The binder covered a largely helical surface of a carboxymuconolactone decarboxylase-like domain-containing protein from Friedmanniomyces. This surface combined a nonpolar patch with an acidic stretch, a proline-containing loop and several basic side chains.

Target sequence: MATIQQSAEIGAHSRLPPRPRSELRPDQQAFHDYFHTTISEKAPHPGASERAGNTLFPTLAVLPKTGRTQVDMLALLEEETVGLPADARETASLVTTAFFKSAYVTHIHKMMAIKQKSLTEAQAEMLAQGRRPGDLNEGCEVAWEIAHHLLEVRGPLPQELWDRGNEKFGLEGMVGLVHYVSLLAWTSMGMNAADVPAPGSVE

Starting sequence of the 77-residue minibinder: MKRTRDEKLRIRRRLARRYRRRIRRAAERGDAARAARLFSRYLDAHDAAGVPPSPLVMMFFVILLLPMPDEELEELR

Folding the sequences together gives this model.
Amino acid sequence: MATIQQSAEIGAHSRLPPRPRSELRPDQQAFHDYFHTTISEKAPHPGASERAGNTLFPTLAVLPKTGRTQVDMLALLEEETVGLPADARETASLVTTAFFKSAYVTHIHKMMAIKQKSLTEAQAEMLAQGRRPGDLNEGCEVAWEIAHHLLEVRGPLPQELWDRGNEKFGLEGMVGLVHYVSLLAWTSMGMNAADVPAPGSVE
Amino acid sequence: MKRTRDEKLRIRRRLARRYRRRIRRAAERGDAARAARLFSRYLDAHDAAGVPPSPLVMMFFVILLLPMPDEELEELR
């Protein structure tokens, strides 16, 4: 009850508020059904598809073919990089979402890191603020440096940083980490463009 | 002992299926404390298997738990 209402309030304050299924074009309706079926099969709570449908789905649904590729990319990426440690992935993710100042996406990934115990609360808070924790383990430190370089420094990744990432995560994990930075940048910019507010910030 | 990618994916799918229905039922009854305990067991099972949980599943669990009371959130730490 309250959780669905909170997500509806968040979505309603964005530039792309949720619309009833009946108001969507047929191709958007097909994507809506795909999105909600996919979430219902993965998420254990009957309200999860409605919550994500109130915030994330409207930012994807205007161009349903494009929006579907973003959902599919996440699903395929996680399958191909199952060996990438969750702590390294979330470190790079938080560097990315904080860099783009995406309050909603940063909040989600901060809570993911804390709940799965992949980062301490202090580490996750510092990363969410765009700061570098001093106590990251070796894998998380490499992930931080890679994400920081791709976003802040830019240009080709230095060979020694590539070698450290490849050694630490393997080739698939290294490439996967880069793809996670790209995916979170894509998602963060979309959520920012739609002005989706952070949870708890709706007036 | 190192697991293959296919073996890790099978473990992810099995654990997600095992806990998805139980957590869903607890959430449908409004039993937030039970849902949180089941989620903690889900994480423990992944730790025991040496296989990280699916990020997509974790994202949806976080969306589900956004209004979780602070004391239950502390138990997940």

Helix 1 of the binder lay against target Glu79, Val82 and Pro44, while helix 3 covered target Leu74, Ile108, Met111 and Met112. All structures and mutational effects described here were computed, and none was measured.

## Design 1: R20Q

Arg20, in binder helix 1, hydrogen-bonded to the backbone of target Glu41 and lay against Glu41, Lys42 and Pro44. The R20Q variant was predicted to bind about as well as the starting design and was not retained. Gln20 touched only Pro44, but binder Val57, Ile63 and Leu64 gained contacts with target Lys42, Ile108 and Ala48, respectively, which may have offset the loss.

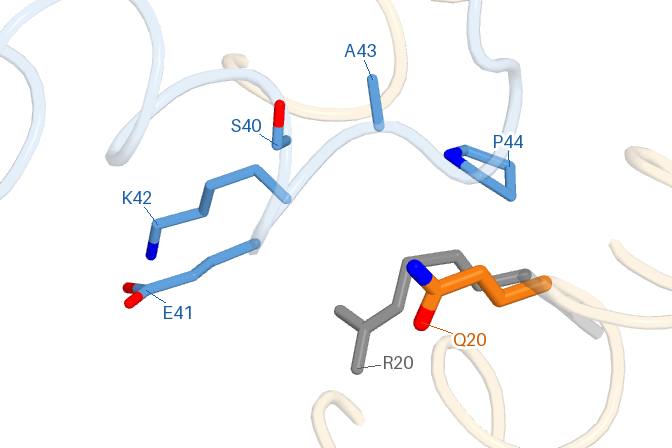
R20Q beside target Glu41, Lys42 and Pro44, with the old side chain in gray, the new one in orange and target residues in blue. Here and below, any dashes link polar atoms that lie close in one sampled model; the text goes by what most predictions agree on, which may be fewer bonds.

## Design 2: L9D

Leu9, also in binder helix 1, rested on target Glu79 and Val82. The predicted effect of L9D was to reduce binding, and the starting design was kept. The new aspartate could not be placed reliably. A negative charge would plausibly be unwelcome beside Glu79 and a poor partner for nonpolar Val82.

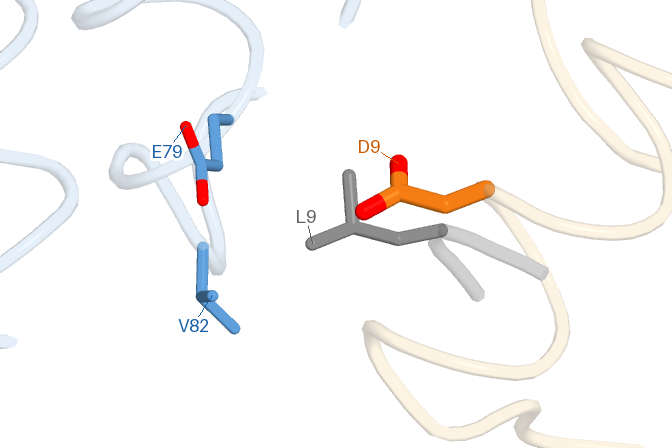
L9D with target Glu79 and Val82.

## Design 3: M58H

Met58, in binder helix 3, contacted target Met112 and Gln116. By the model's reckoning, the M58H variant was a weaker binder than the best design so far, and it was set aside. Its contacts remained uncertain, but a rigid, polar ring may fit against Met112 less readily than a flexible, nonpolar chain.

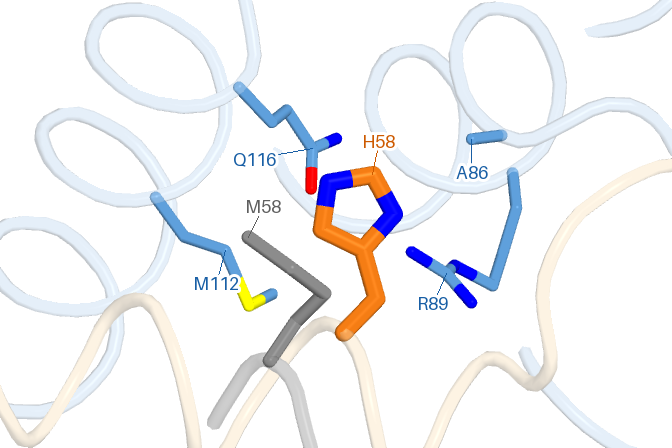
M58H among target Ala86, Arg89, Met112 and Gln116.

## Design 4: V51I

Val51, in the binder loop before helix 3, only grazed target Val82. Following V51I, the binder was expected to bind as strongly as before, and the mutation was not kept. Ile51 was similarly peripheral, so its extra carbon apparently added little. Binder Arg5 lost its contact with Val82.

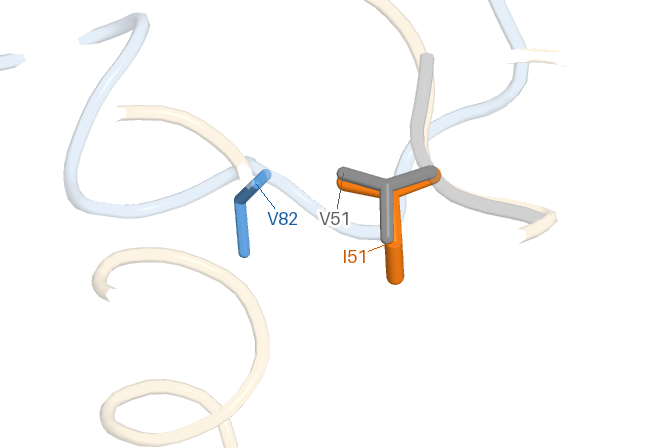
V51I near target Val82.

## Design 5: F39Y

Phe39, in binder helix 2, had no consistent contact with the target. The F39Y variant showed about the same computed binding as the best design so far and was not adopted. Tyr39 also found no lasting partner on the target, which probably explains why its hydroxyl made no difference. Binder Val57 and Leu64 picked up contacts with target Lys42 and Ala48 without evident benefit.

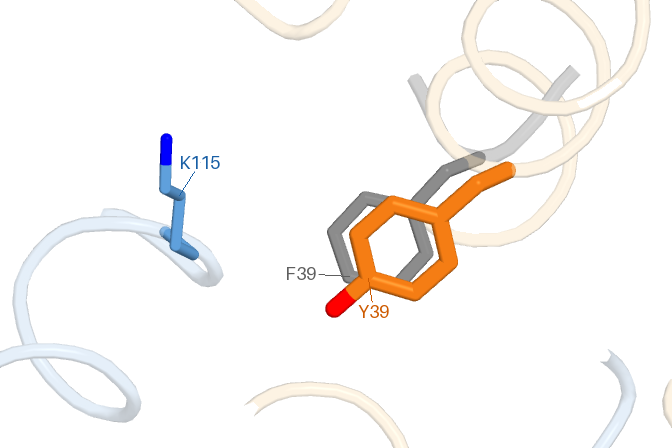
F39Y with target Lys115.

## Design 6: R5A

Arg5, near the beginning of binder helix 1, formed a salt bridge with target Glu172 and touched Glu80 and Val82. R5A did essentially nothing to predicted binding, and arginine was retained. Ala5 scarcely reached Val82, binder Leu9 lost contact with that residue, and binder Val57 gained one with target Lys42. The salt bridge may have been worth little, as is common for charge pairs exposed to water.

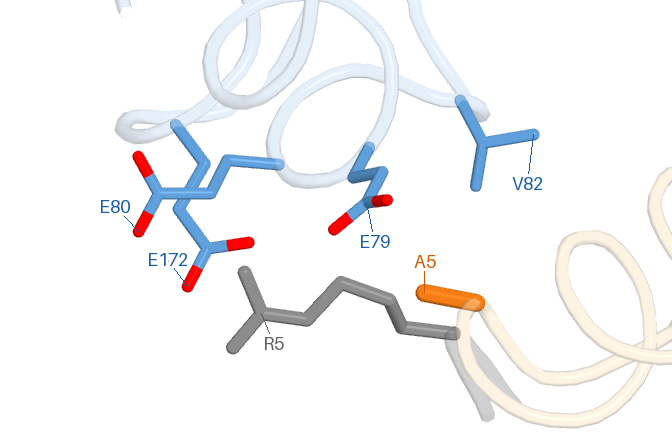
R5A with target Glu80, Val82 and Glu172.

## Design 7: F39S

F39S put a small polar residue in place of binder Phe39, which had not engaged the target consistently. The model rated this variant about as good a binder as the best design so far, which remained the starting sequence. No dependable placement emerged for Ser39. Together with the tyrosine result, this suggested that binding depended little on this side chain.

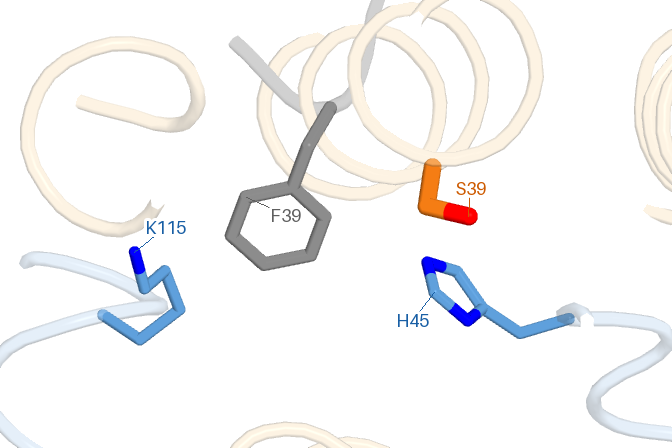
F39S with target His45 and Lys115.

## Design 8: P55L

Pro55, at the start of binder helix 3, sat against target Glu78 and Arg89. Following P55L, the binder was predicted to bind more weakly, and proline was kept. The position of Leu55 was uncertain, so its contacts offered no explanation. Proline suits the first turn of a helix, and the larger leucine may also have crowded the target.

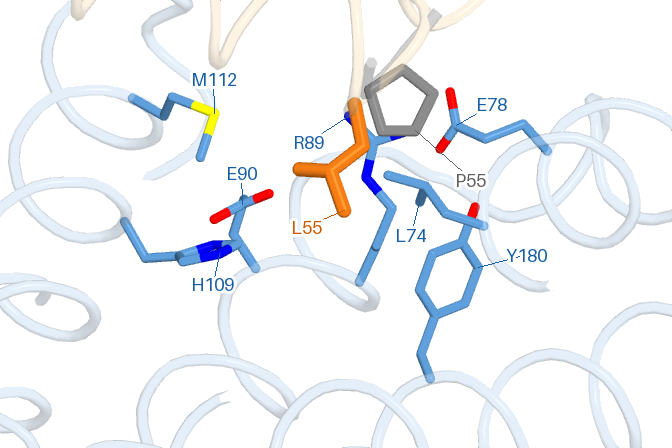
P55L among target Leu74, Glu78, Arg89 and Met112.

## Design 9: L64G

Leu64, near the end of binder helix 3, lay against target His45 and Arg51, and its backbone hydrogen-bonded to Arg51. The L64G variant was predicted to bind far better and became the best design so far. The Gly64 backbone kept the bond to Arg51 and also bonded to His45, while binder Ile63 gained contact with target Ile108. Glycine has no side chain and permits unusual backbone angles, so it probably let the main chain settle against polar groups that leucine had obstructed.

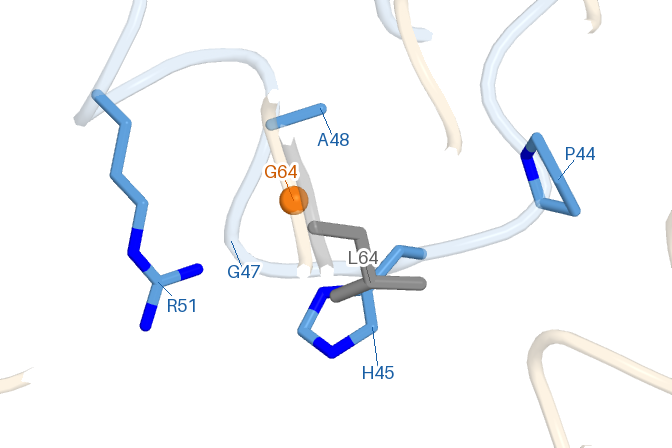
L64G with target His45, Ala48 and Arg51.

## Design 10: L66E

In the design carrying L64G, Leu66 extended from the binder loop after helix 3 to touch target Tyr104, Ile108 and Pro199. L66E had essentially no effect on modelled binding and was not carried forward. Glu66 merely brushed target Thr3 and Arg51, implying that the nonpolar contacts of leucine had contributed little.

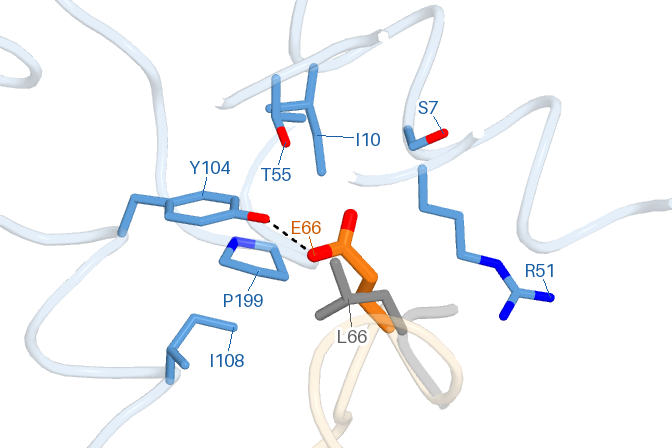
L66E with target Arg51, Tyr104, Ile108 and Pro199.

## Design 11: L43V

Leu43, in binder helix 2, contacted target Gln116. By the model's estimate, the L43V variant was a stronger binder than the best design so far, and the mutation was kept alongside L64G. Val43 touched both Gln116 and Lys117 of the target. Lys117 also gained a hydrogen bond with binder Ser40 and a salt bridge with binder Asp44. The shorter side chain may have made room for this lysine to meet helix 2.

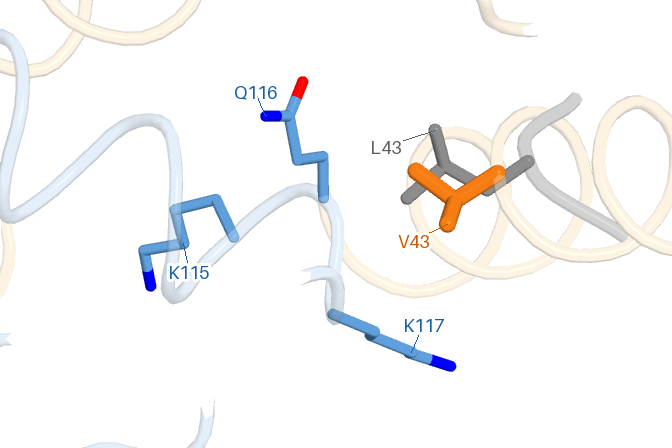
L43V with target Lys115, Gln116 and Lys117.

## Design 12: L66T

With L64G and L43V in place, binder Leu66 rested on target Ile108 and Pro199. Following L66T, computed binding was about as strong as before, and leucine stayed. Thr66 made only glancing contact with target His107, again suggesting that this loop position did not need a large nonpolar residue.

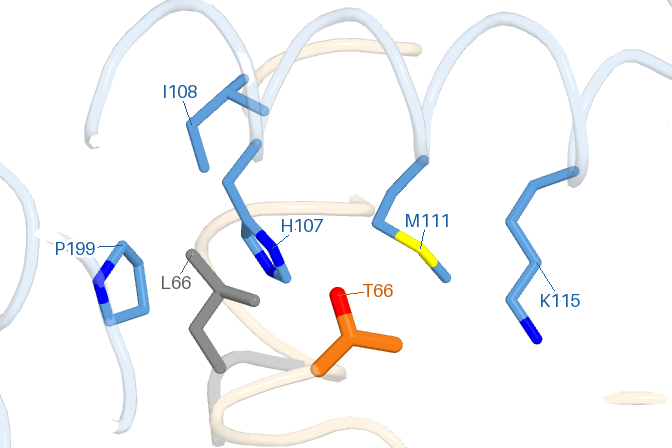
L66T with target His107, Ile108 and Pro199.

## Design 13: A27I

Ala27, toward the end of binder helix 1, touched target Pro46. The A27I variant was predicted to bind better than the best design so far, and the mutation joined L64G and L43V. Ile27 covered target His45 as well as Pro46. Elsewhere, binder Met58, Met59 and Pro67 gained contacts with target Lys115, Leu74 and Pro199, respectively. The larger nonpolar side chain likely filled space beside the rings of the target loop and may have adjusted how the whole binder was seated.

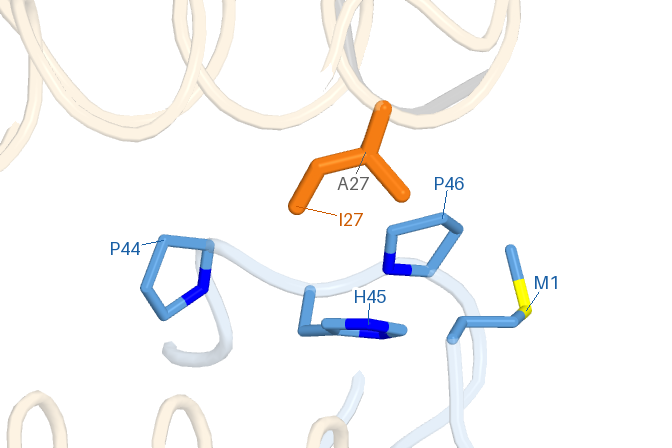
A27I with target Pro44, His45 and Pro46.

## Design 14: D44N

Asp44, in binder helix 2, formed a salt bridge with target Lys117. D44N left predicted binding essentially unchanged and was not retained. The neutral Asn44 hardly reached Lys117, and binder Leu65, Pro67 and Met68 lost their respective contacts with target His45, Pro199 and Thr3. The earlier benefit of L43V therefore probably did not rest mainly on this salt bridge.

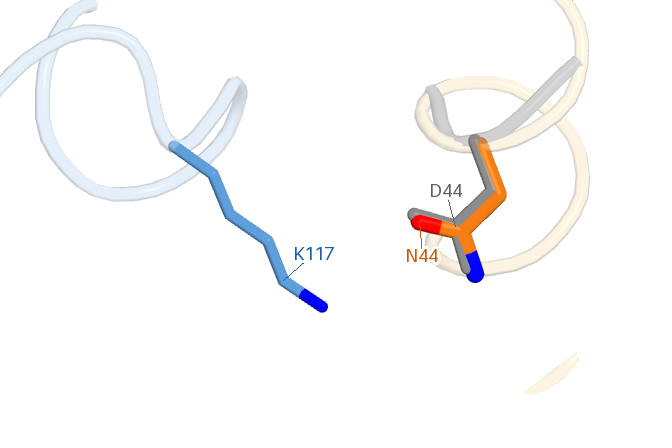
D44N with target Lys117.

## Design 15: L66Q

In the best design so far, binder Leu66 lay against target Arg51, Tyr104 and Pro199. The model judged the L66Q variant an equally good binder, and it was not adopted. Gln66 hydrogen-bonded to target His107 and touched Pro199, and the backbone of binder Met68 bonded to target Gln6. Binder Met59 and Pro67 lost contact with target Leu74 and Pro199. These changes may have cancelled, although the glutamate and threonine results pointed more simply to a tolerant position.

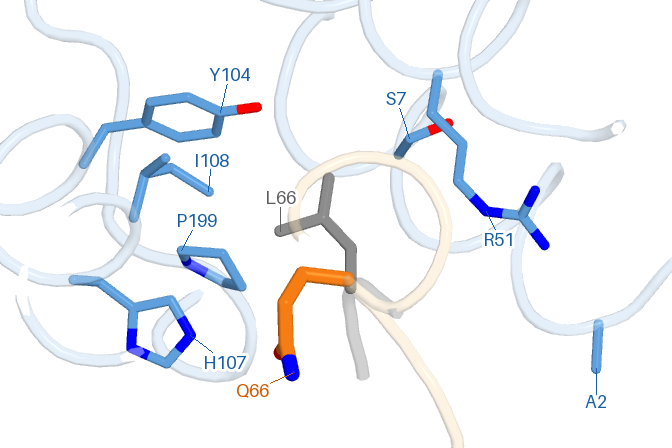
L66Q with target Arg51, Tyr104, His107 and Pro199.

## Final design and target preferences

The best design overall was design 13, which combined A27I, L43V and L64G. It was predicted to bind far better than the starting design, and its interface was modelled with confidence.

Final sequence: MKRTRDEKLRIRRRLARRYRRRIRRAIERGDAARAARLFSRYVDAHDAAGVPPSPLVMMFFVIGLLPMPDEELEELR

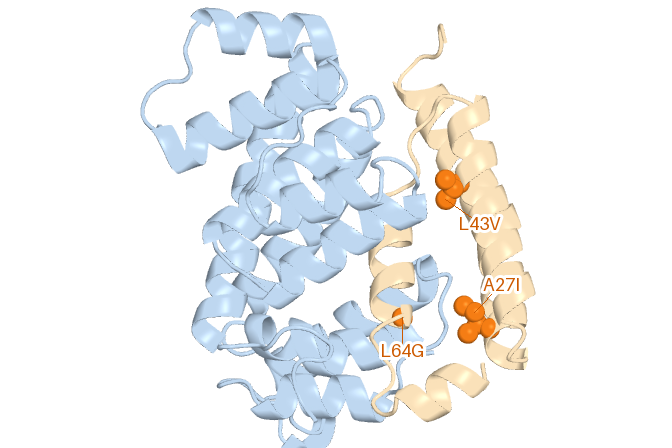
The final complex, with the target in pale blue, the binder in pale orange and the side chains that differ from the start as orange spheres.

The predictions favored a largely nonpolar helix 3 over target Leu74, Ile108 and Met112, supported by helices 1 and 2. The largest predicted gain came from glycine at binder position 64, whose backbone bonded to target His45 and Arg51. The model also preferred the compact valine at position 43, beside target Gln116 and Lys117, and the bulkier isoleucine at position 27, against target His45 and Pro46.

Binder Leu9, Pro55 and Met58 appeared worth preserving, although each was tested with only one replacement. The predictions argued against an acidic residue at position 9 beside target Glu79, leucine in place of the proline that opened helix 3, and a polar ring at position 58 against target Met112. Binder positions 5, 20, 39, 44, 51 and 66 tolerated the substitutions tried. Overall, predicted binding depended more on well-sized nonpolar side chains and a close backbone fit than on either salt bridge tested.